Fitting a nanobody to the C repressor

This site on the C repressor poses a problem of mixed chemistry. Its helices set nonpolar side chains among charged ones, next to a short loop, so a binder must cover greasy surface without stranding charges away from water.

Target sequence: MLTTRCAPDTSLRFMSDGVTSIHKGRQPKRPHYVREWAEQRGMRAVDLAIELDVDKSVVSRWFSGSTPSEESQAKLAAFFGCEPESLFRHPDDDWLAKFFKDRERDEVERIKSTLETAFPRKAVGQTGS

Starting nanobody: QVQLVESGGGLVQPGGSLRLSCAASGITLDNVIMGWYRQAPGKQRELVARSWSSEVTNYADSVKGRFTISRDNDKSTVYLQMNSLKPEDTAVYYCNIKFYDYVGRKFVESWGQGTQVTVSS

Predicted starting complex, target first:
């Protein structure tokens, strides 16, 4: 019978199914913005790799969604001039987060009120002034 | 403008110790890459130690276990503790900082003028 001659161990075939490995290996734990931080600084992957003294393949993996190690996060933050936690916010959003960090709630409310007074939003459908 | 002034160099016997200091003015040391480089006569300037943060550092292989970089952000000062000094450590030592200037939208690197370290019997 052809099945006897062609039958590899069926338990090994189930274990060698790549479906689970493929999904786990390509899904990052949480998004990060290292690519966007680099782009804001005018840095390509090769430029960043040189500055951090790491292999370009490591940077390419970060740009593809791989999460940098804690040590790499510290290096990236130092190079970009931000905090390690900033790497997980878009660079355009990080300024606001840092501006409000550690402020008392009443001060935050005063700041928000001041900004809304100084820069009022236009009503929907309104033109000019 | 950022200015770096090194101090603590001098003449020392083999096996001795020195502590170099680098005082920075015109900048706070938050989010600043700091390093020590050295240049022996006739040789290229080489990295000795780099501090990316208070906890993340790199050292040249030739100084690992003997030299320690540290920073005191309150004093805007970076240090290099050099122990078990060898004649091969004889060089001019330069402090270096590197950071991103948000106003100028560019990376800035500054160097000190250097301090001589001579290890001789």
């Amino acid at each position: 019978m052809l099945t006897t001659r062609c039958a590899p161990d069926t338990s090994l075939r189930f274990m060698s199914d790549g479906v689970t490995s493929i999904h786990k290996g390509r899904q990052p734990k949480r998004p990060h913005y290292v690519r966007e931080w680099a782009e804001q600084r005018g840095m390509r992957a090769v430029d960043l790799a040189i500055e951090l003294d790491v292999d370009k393949s490591v940077v390419s993996r970060w740009f593809s969604g791989s999460t940098p190690s804690e040590e790499s996060q510290a290096k990236l933050a130092a190079f970009f001039g931000c905090e390690p936690e900033s790497l997980f916010r878009h660079p355009d959003d990080d300024w606001l987060a840092k501006f409000f960090k550690d402020r008392e709630r009443d001060e935050v409310e005063r700041i928000k009120s001041t900004l809304e007074t100084a820069f009022p939003r236009k009503a929907v459908g309104q033109t000019g002034s | 403008q950022v200015q770096l002034v090194e101090s603590g160099g001098g003449l020392v016997q083999p096996g001795g110790s020195l502590r170099l200091s680098c005082a920075a003015s015109g900048i706070t040391l938050d989010n600043v890459i700091m390093g020590w480089y050295r240049q022996a006569p006739g040789k290229q300037r080489e990295l000795v130690a780099r501090s990316w943060s208070s906890e993340v550092t790199n050292y040249a292989d030739s100084v690992k276990g003997r030299f320690t970089i540290s920073r005191d952000n309150d004093k805007s000062t970076v240090y290099l503790q050099m122990n078990s000094l060898k004649p091969e450590d004889t060089a001019v030592y330069y402090c270096n900082i590197k950071f991103y200037d948000y106003v100028g939208r560019k990376f800035v690197e500054s160097w000190g003028q250097g301090t001589q370290v001579t290890v001789s019997s």

All structures and all shifts in binding described here are computed, and none has been checked by experiment. Residues are numbered sequentially along each chain, not by an antibody scheme. Mutations are always in the binder, and each variant is built on and compared with the best design so far.

We begin with I33L and N58R. I33 in CDR1 rests on target A78 and F79, while N58 in CDR2 grazes target K75. The pair is predicted to weaken binding greatly, and no reliable binding mode emerges. Arginine might be repelled by K75, but the reshaped side chain at 33 could equally be responsible.

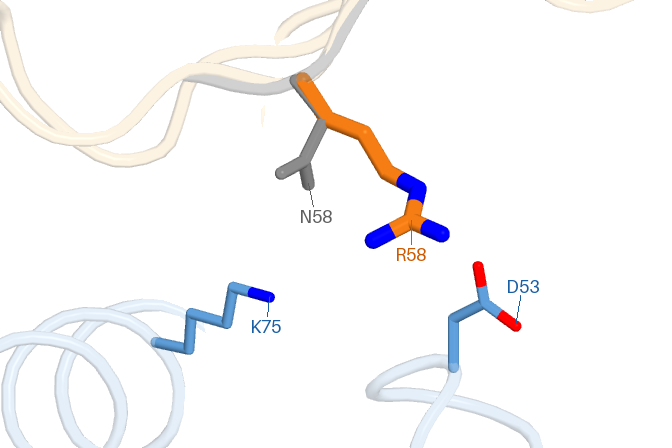
N58R overlaid on the earlier pose near target D53 and K75, with the old side chain gray, the new one orange and target residues blue. Each close-up shows one of several predicted models, with close polar atoms joined by dashes; the text goes by what most predictions agree on, which may be fewer bonds.

The next variant combines N31S, where the asparagine lies against target G81, with Y100F, where the CDR3 tyrosine leans on target R41. The modelled interface deteriorates. F100 still meets R41, but S31 has no stable partner, binder Y102 loses its hydrogen bond to the G81 backbone, and binder F107 leaves R41. Trimming these side chains may loosen their neighbours too.

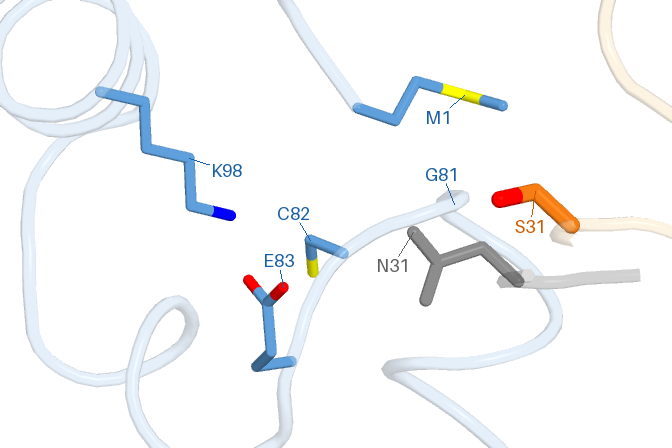
N31S beside target G81, C82 and E83.

N31Y and I33V change the CDR1 residues that touch target G81 and target A78 and F79, respectively. Together they are predicted to strengthen binding, and both are carried forward. Y31 stretches along target G81, C82, E83 and P84, while V33 stays on A78. The ring's broader coverage of the loop is a plausible source of the gain, though the valine may contribute.

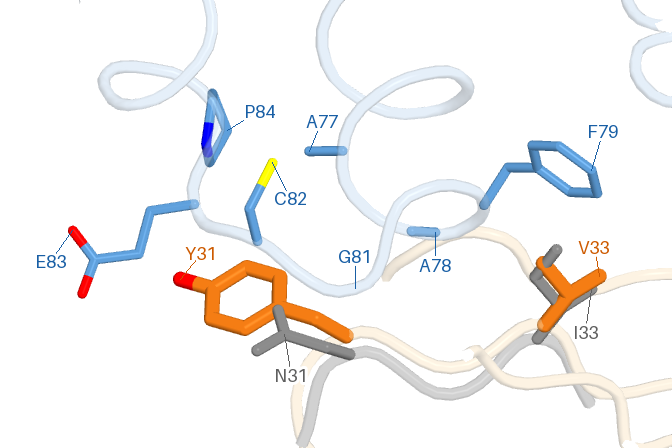
N31Y and I33V with target A78, F79 and G81 through P84.

Y31W enlarges that ring on the target loop, and K98Q removes the CDR3 lysine's salt bridge to target E51. The combination is predicted to be strongly deleterious. The nanobody can no longer be placed with confidence, perhaps because the charge pair is gone or because the indole fits poorly.

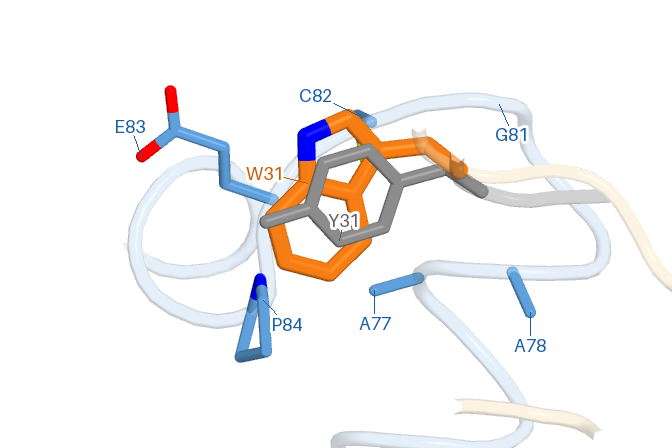
Y31W near target G81 through P84.

Y31T alters the same loop contact, this time with F107S, at a CDR3 phenylalanine nestled against target R41, M43 and F79. Predicted binding weakens sharply, leaving no dependable model of the complex. Two small polar side chains probably cannot replace the surface of two rings.

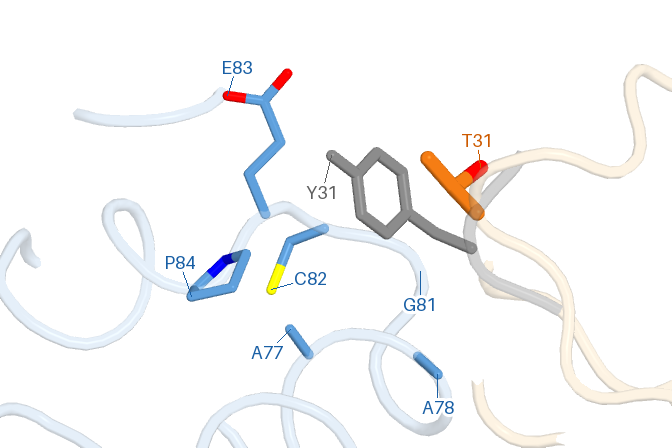
Y31T near target G81 through P84.

Y31F and F107L are more conservative changes at those same contacts. The modelled interface deteriorates markedly. F31 keeps target G81 through E83 but misses P84, and L107 reaches only target F79. Hydrophobicity alone seems insufficient, with reach mattering at one or both positions.

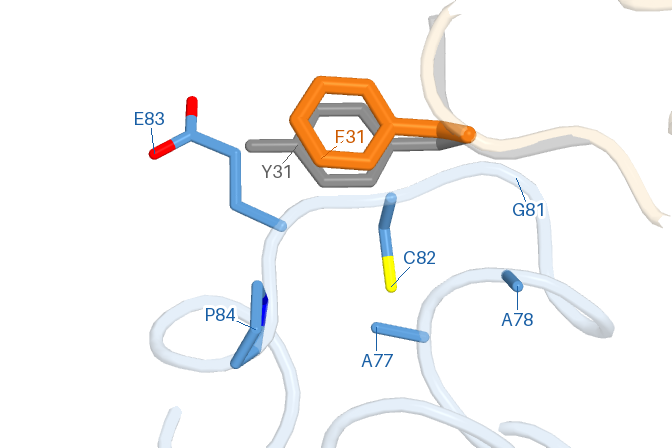
Y31F alongside target G81 through P84.

V33N puts an amide where valine meets target A78, and Y100F removes the hydroxyl from the ring on target R41. Binding is predicted to weaken greatly. N33 only brushes A78, F100 remains on R41, and binder Y31 slips off target P84. A polar group likely suits the alanine's methyl poorly, although Y100F has now appeared in two setbacks and may share the blame.

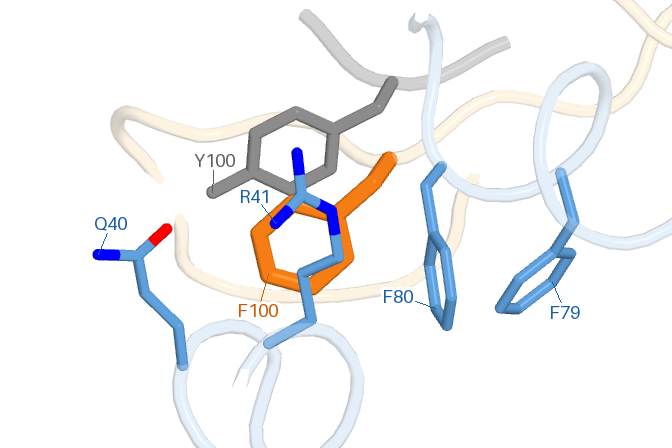
Y100F with target Q40, R41, F79 and F80.

In CDR2, S53M lengthens a serine that skims target A74, while V56H replaces a valine seated on target E71, A74 and K75. This variant is predicted to be highly deleterious, and its docking is uncertain. Crowding against the helix is possible, but there are no trustworthy contacts to show it.

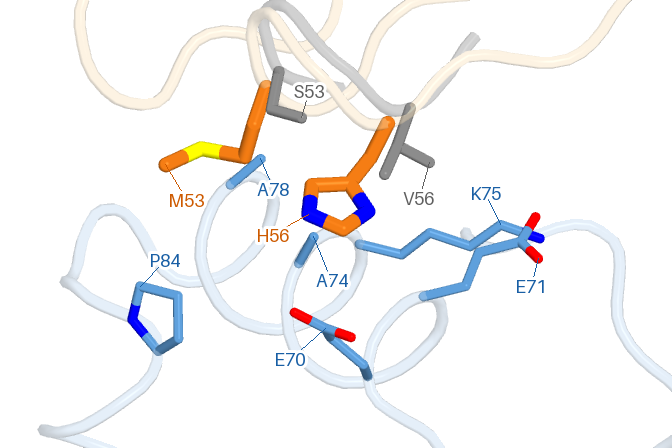
S53M and V56H overlaid on the earlier pose near target E71, A74 and K75.

Y100D and Y102P replace two tyrosines that lie against target R41, with Y102 also hydrogen bonding to R41 and the target G81 backbone. The modelled interface deteriorates severely. D100 keeps contact with R41 and adds a salt bridge, but P102 has no lasting partner and binder F107 loses R41. The new charge pair apparently cannot offset the lost aromatic surface, or proline's constraint on the CDR3 backbone.

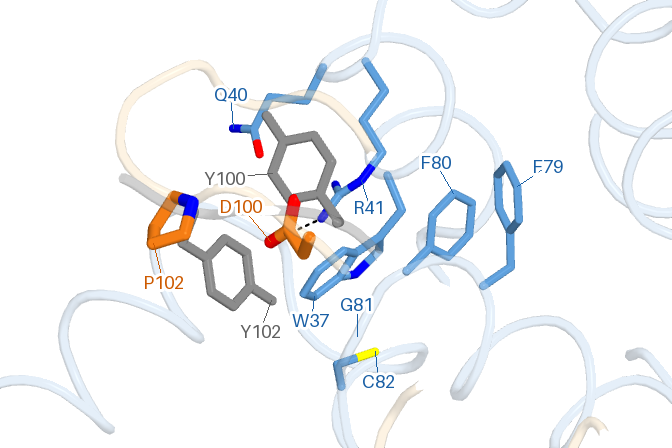
Y100D and Y102P around target Q40, R41 and G81.

Y100W and Y102N replace the same two tyrosines on target R41. This pair is predicted to be beneficial and joins the best design so far. W100 lies against R41, N102 makes no persistent contact, and binder R105 comes close to R41, a potentially repulsive pairing. The broad indole may offer arginine a better face for cation–π interaction, though neither mutation is tested alone. The hydrogen bonds of Y102 appear dispensable in this setting.

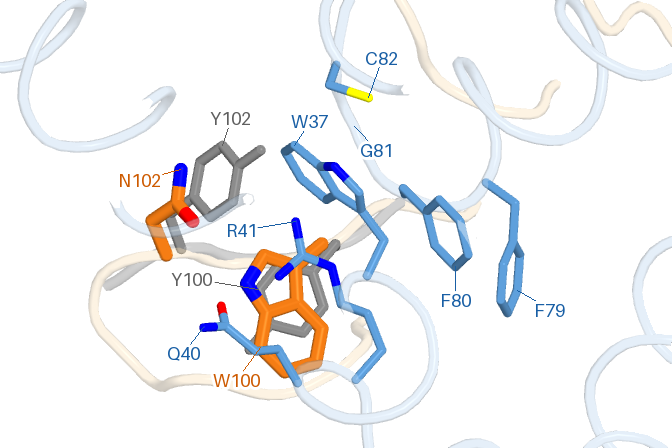
Y100W and Y102N around target Q40, R41 and G81.

R50S shortens a CDR2 arginine in marginal contact with target E51, and F107W expands the ring on target R41, M43 and F79. The prediction is much weaker binding. Yet W107 keeps all three partners and hydrogen bonds to the R41 backbone, and binder R105 moves away from R41. Binder Y31 does lose target P84, and S50 has no stable contact, but these changes hardly explain so large a drop.

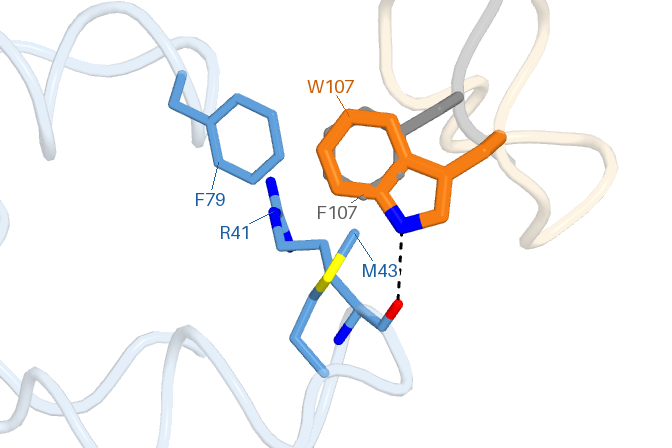
F107W with target R41, M43 and F79.

S53G removes the side chain near target A74, while F107D puts an acid on the patch formed by target R41, M43 and F79. The modelled interface deteriorates greatly. G53 has no consistent partner, and D107 trades the ring's packing for a salt bridge to R41, from which binder R105 again withdraws. Covering M43 and F79 probably matters more than matching charge, though glycine may also loosen CDR2.

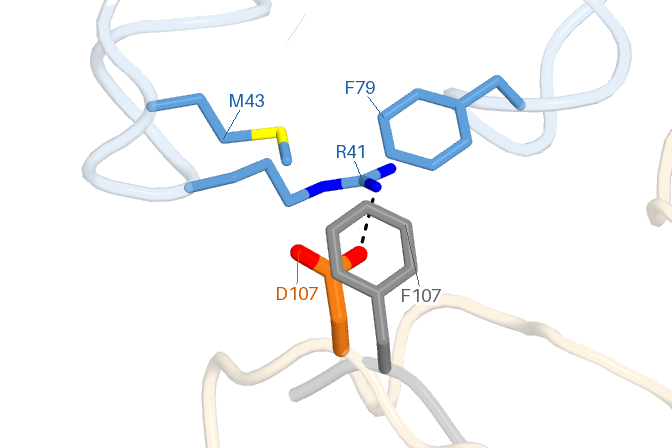
F107D with target R41, M43 and F79.

V32E and W52E introduce two acids, one at a valine just touching target A78, the other at a CDR2 tryptophan spanning target L52, K75 and A78. They are predicted to be severely deleterious, and no convincing complex forms. Carboxylates would presumably be costly to bury against leucine and alanine.

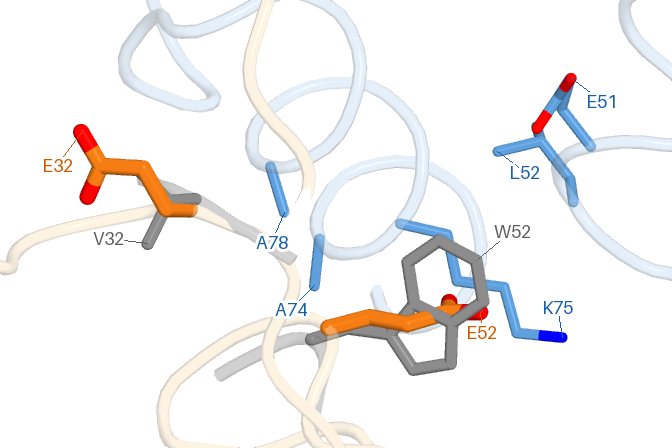
V32E and W52E overlaid on the earlier pose near target E51, L52, K75 and A78.

Y31N restores the original asparagine where tyrosine covers the target loop, and W52H shrinks the ring on target L52, K75 and A78. Predicted binding weakens substantially, with no well-defined placement. Loss of aromatic surface at either site or both is the likely cause.

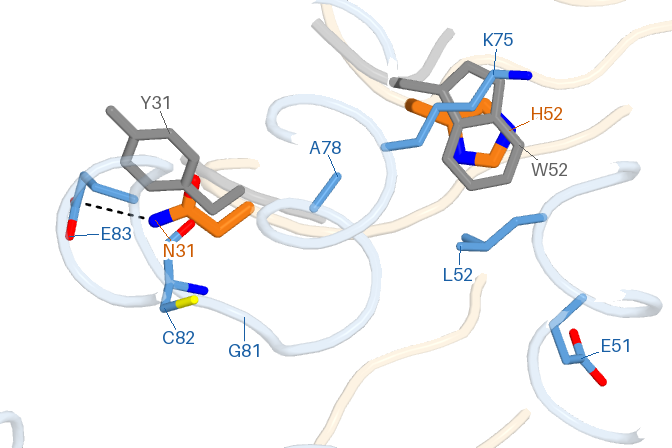
Y31N and W52H with target L52, K75, A78 and G81 through E83.

Y31F takes the hydroxyl off the ring on the target loop, and K98Y replaces the lysine paired with target E51. This is predicted to be strongly deleterious, and the binding geometry is unresolved. Both variants lacking binder K98 behave this way, suggesting that its salt bridge matters, but both also change Y31.

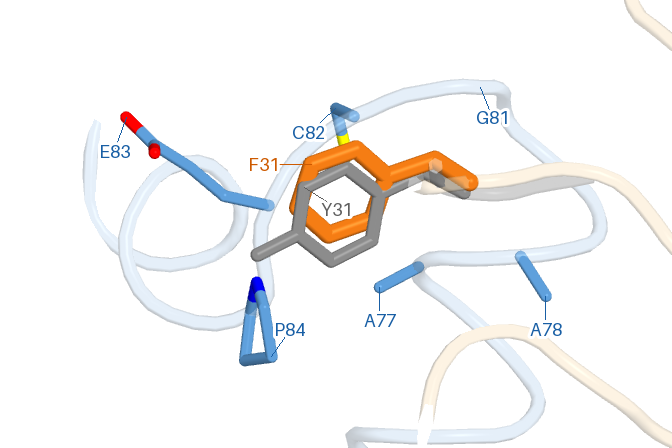
Y31F overlaid on the earlier pose near target G81 through P84.

The best design overall carries N31Y, I33V, Y100W and Y102N. It is predicted to bind much more strongly than the starting nanobody, through a confidently modelled interface.

Final sequence: QVQLVESGGGLVQPGGSLRLSCAASGITLDYVVMGWYRQAPGKQRELVARSWSSEVTNYADSVKGRFTISRDNDKSTVYLQMNSLKPEDTAVYYCNIKFWDNVGRKFVESWGQGTQVTVSS

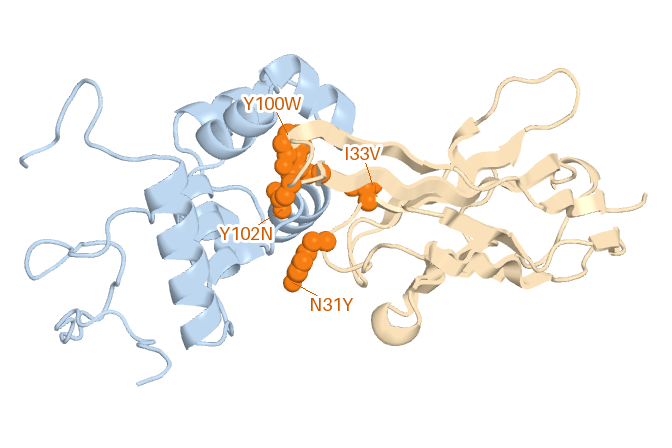
The final complex, with the target pale blue, the binder pale orange and the side chains that differ from the start as orange spheres.

For this target, the predictions favor aromatic side chains spread across the site: binder Y31 along target G81 through P84, W52 over target L52, K75 and A78, W100 against target R41, and F107 on target R41, M43 and F79. Compact nonpolar residues complete the fit, with V33 on target A78 and F79 in the final model and V56 on target E71, A74 and K75. Binder K98 supplies a positive partner for target E51, while position 102 need not make contact.

Because the mutations come in pairs, each single-position preference is an inference. With that caution, the predictions favor keeping the rings at 31, 52, 100 and 107 and the lysine at 98. They argue against a polar residue at 33, extra bulk at 53 and 56, assuming that a larger ring always fits better, and giving up aromatic packing for a salt bridge to target R41.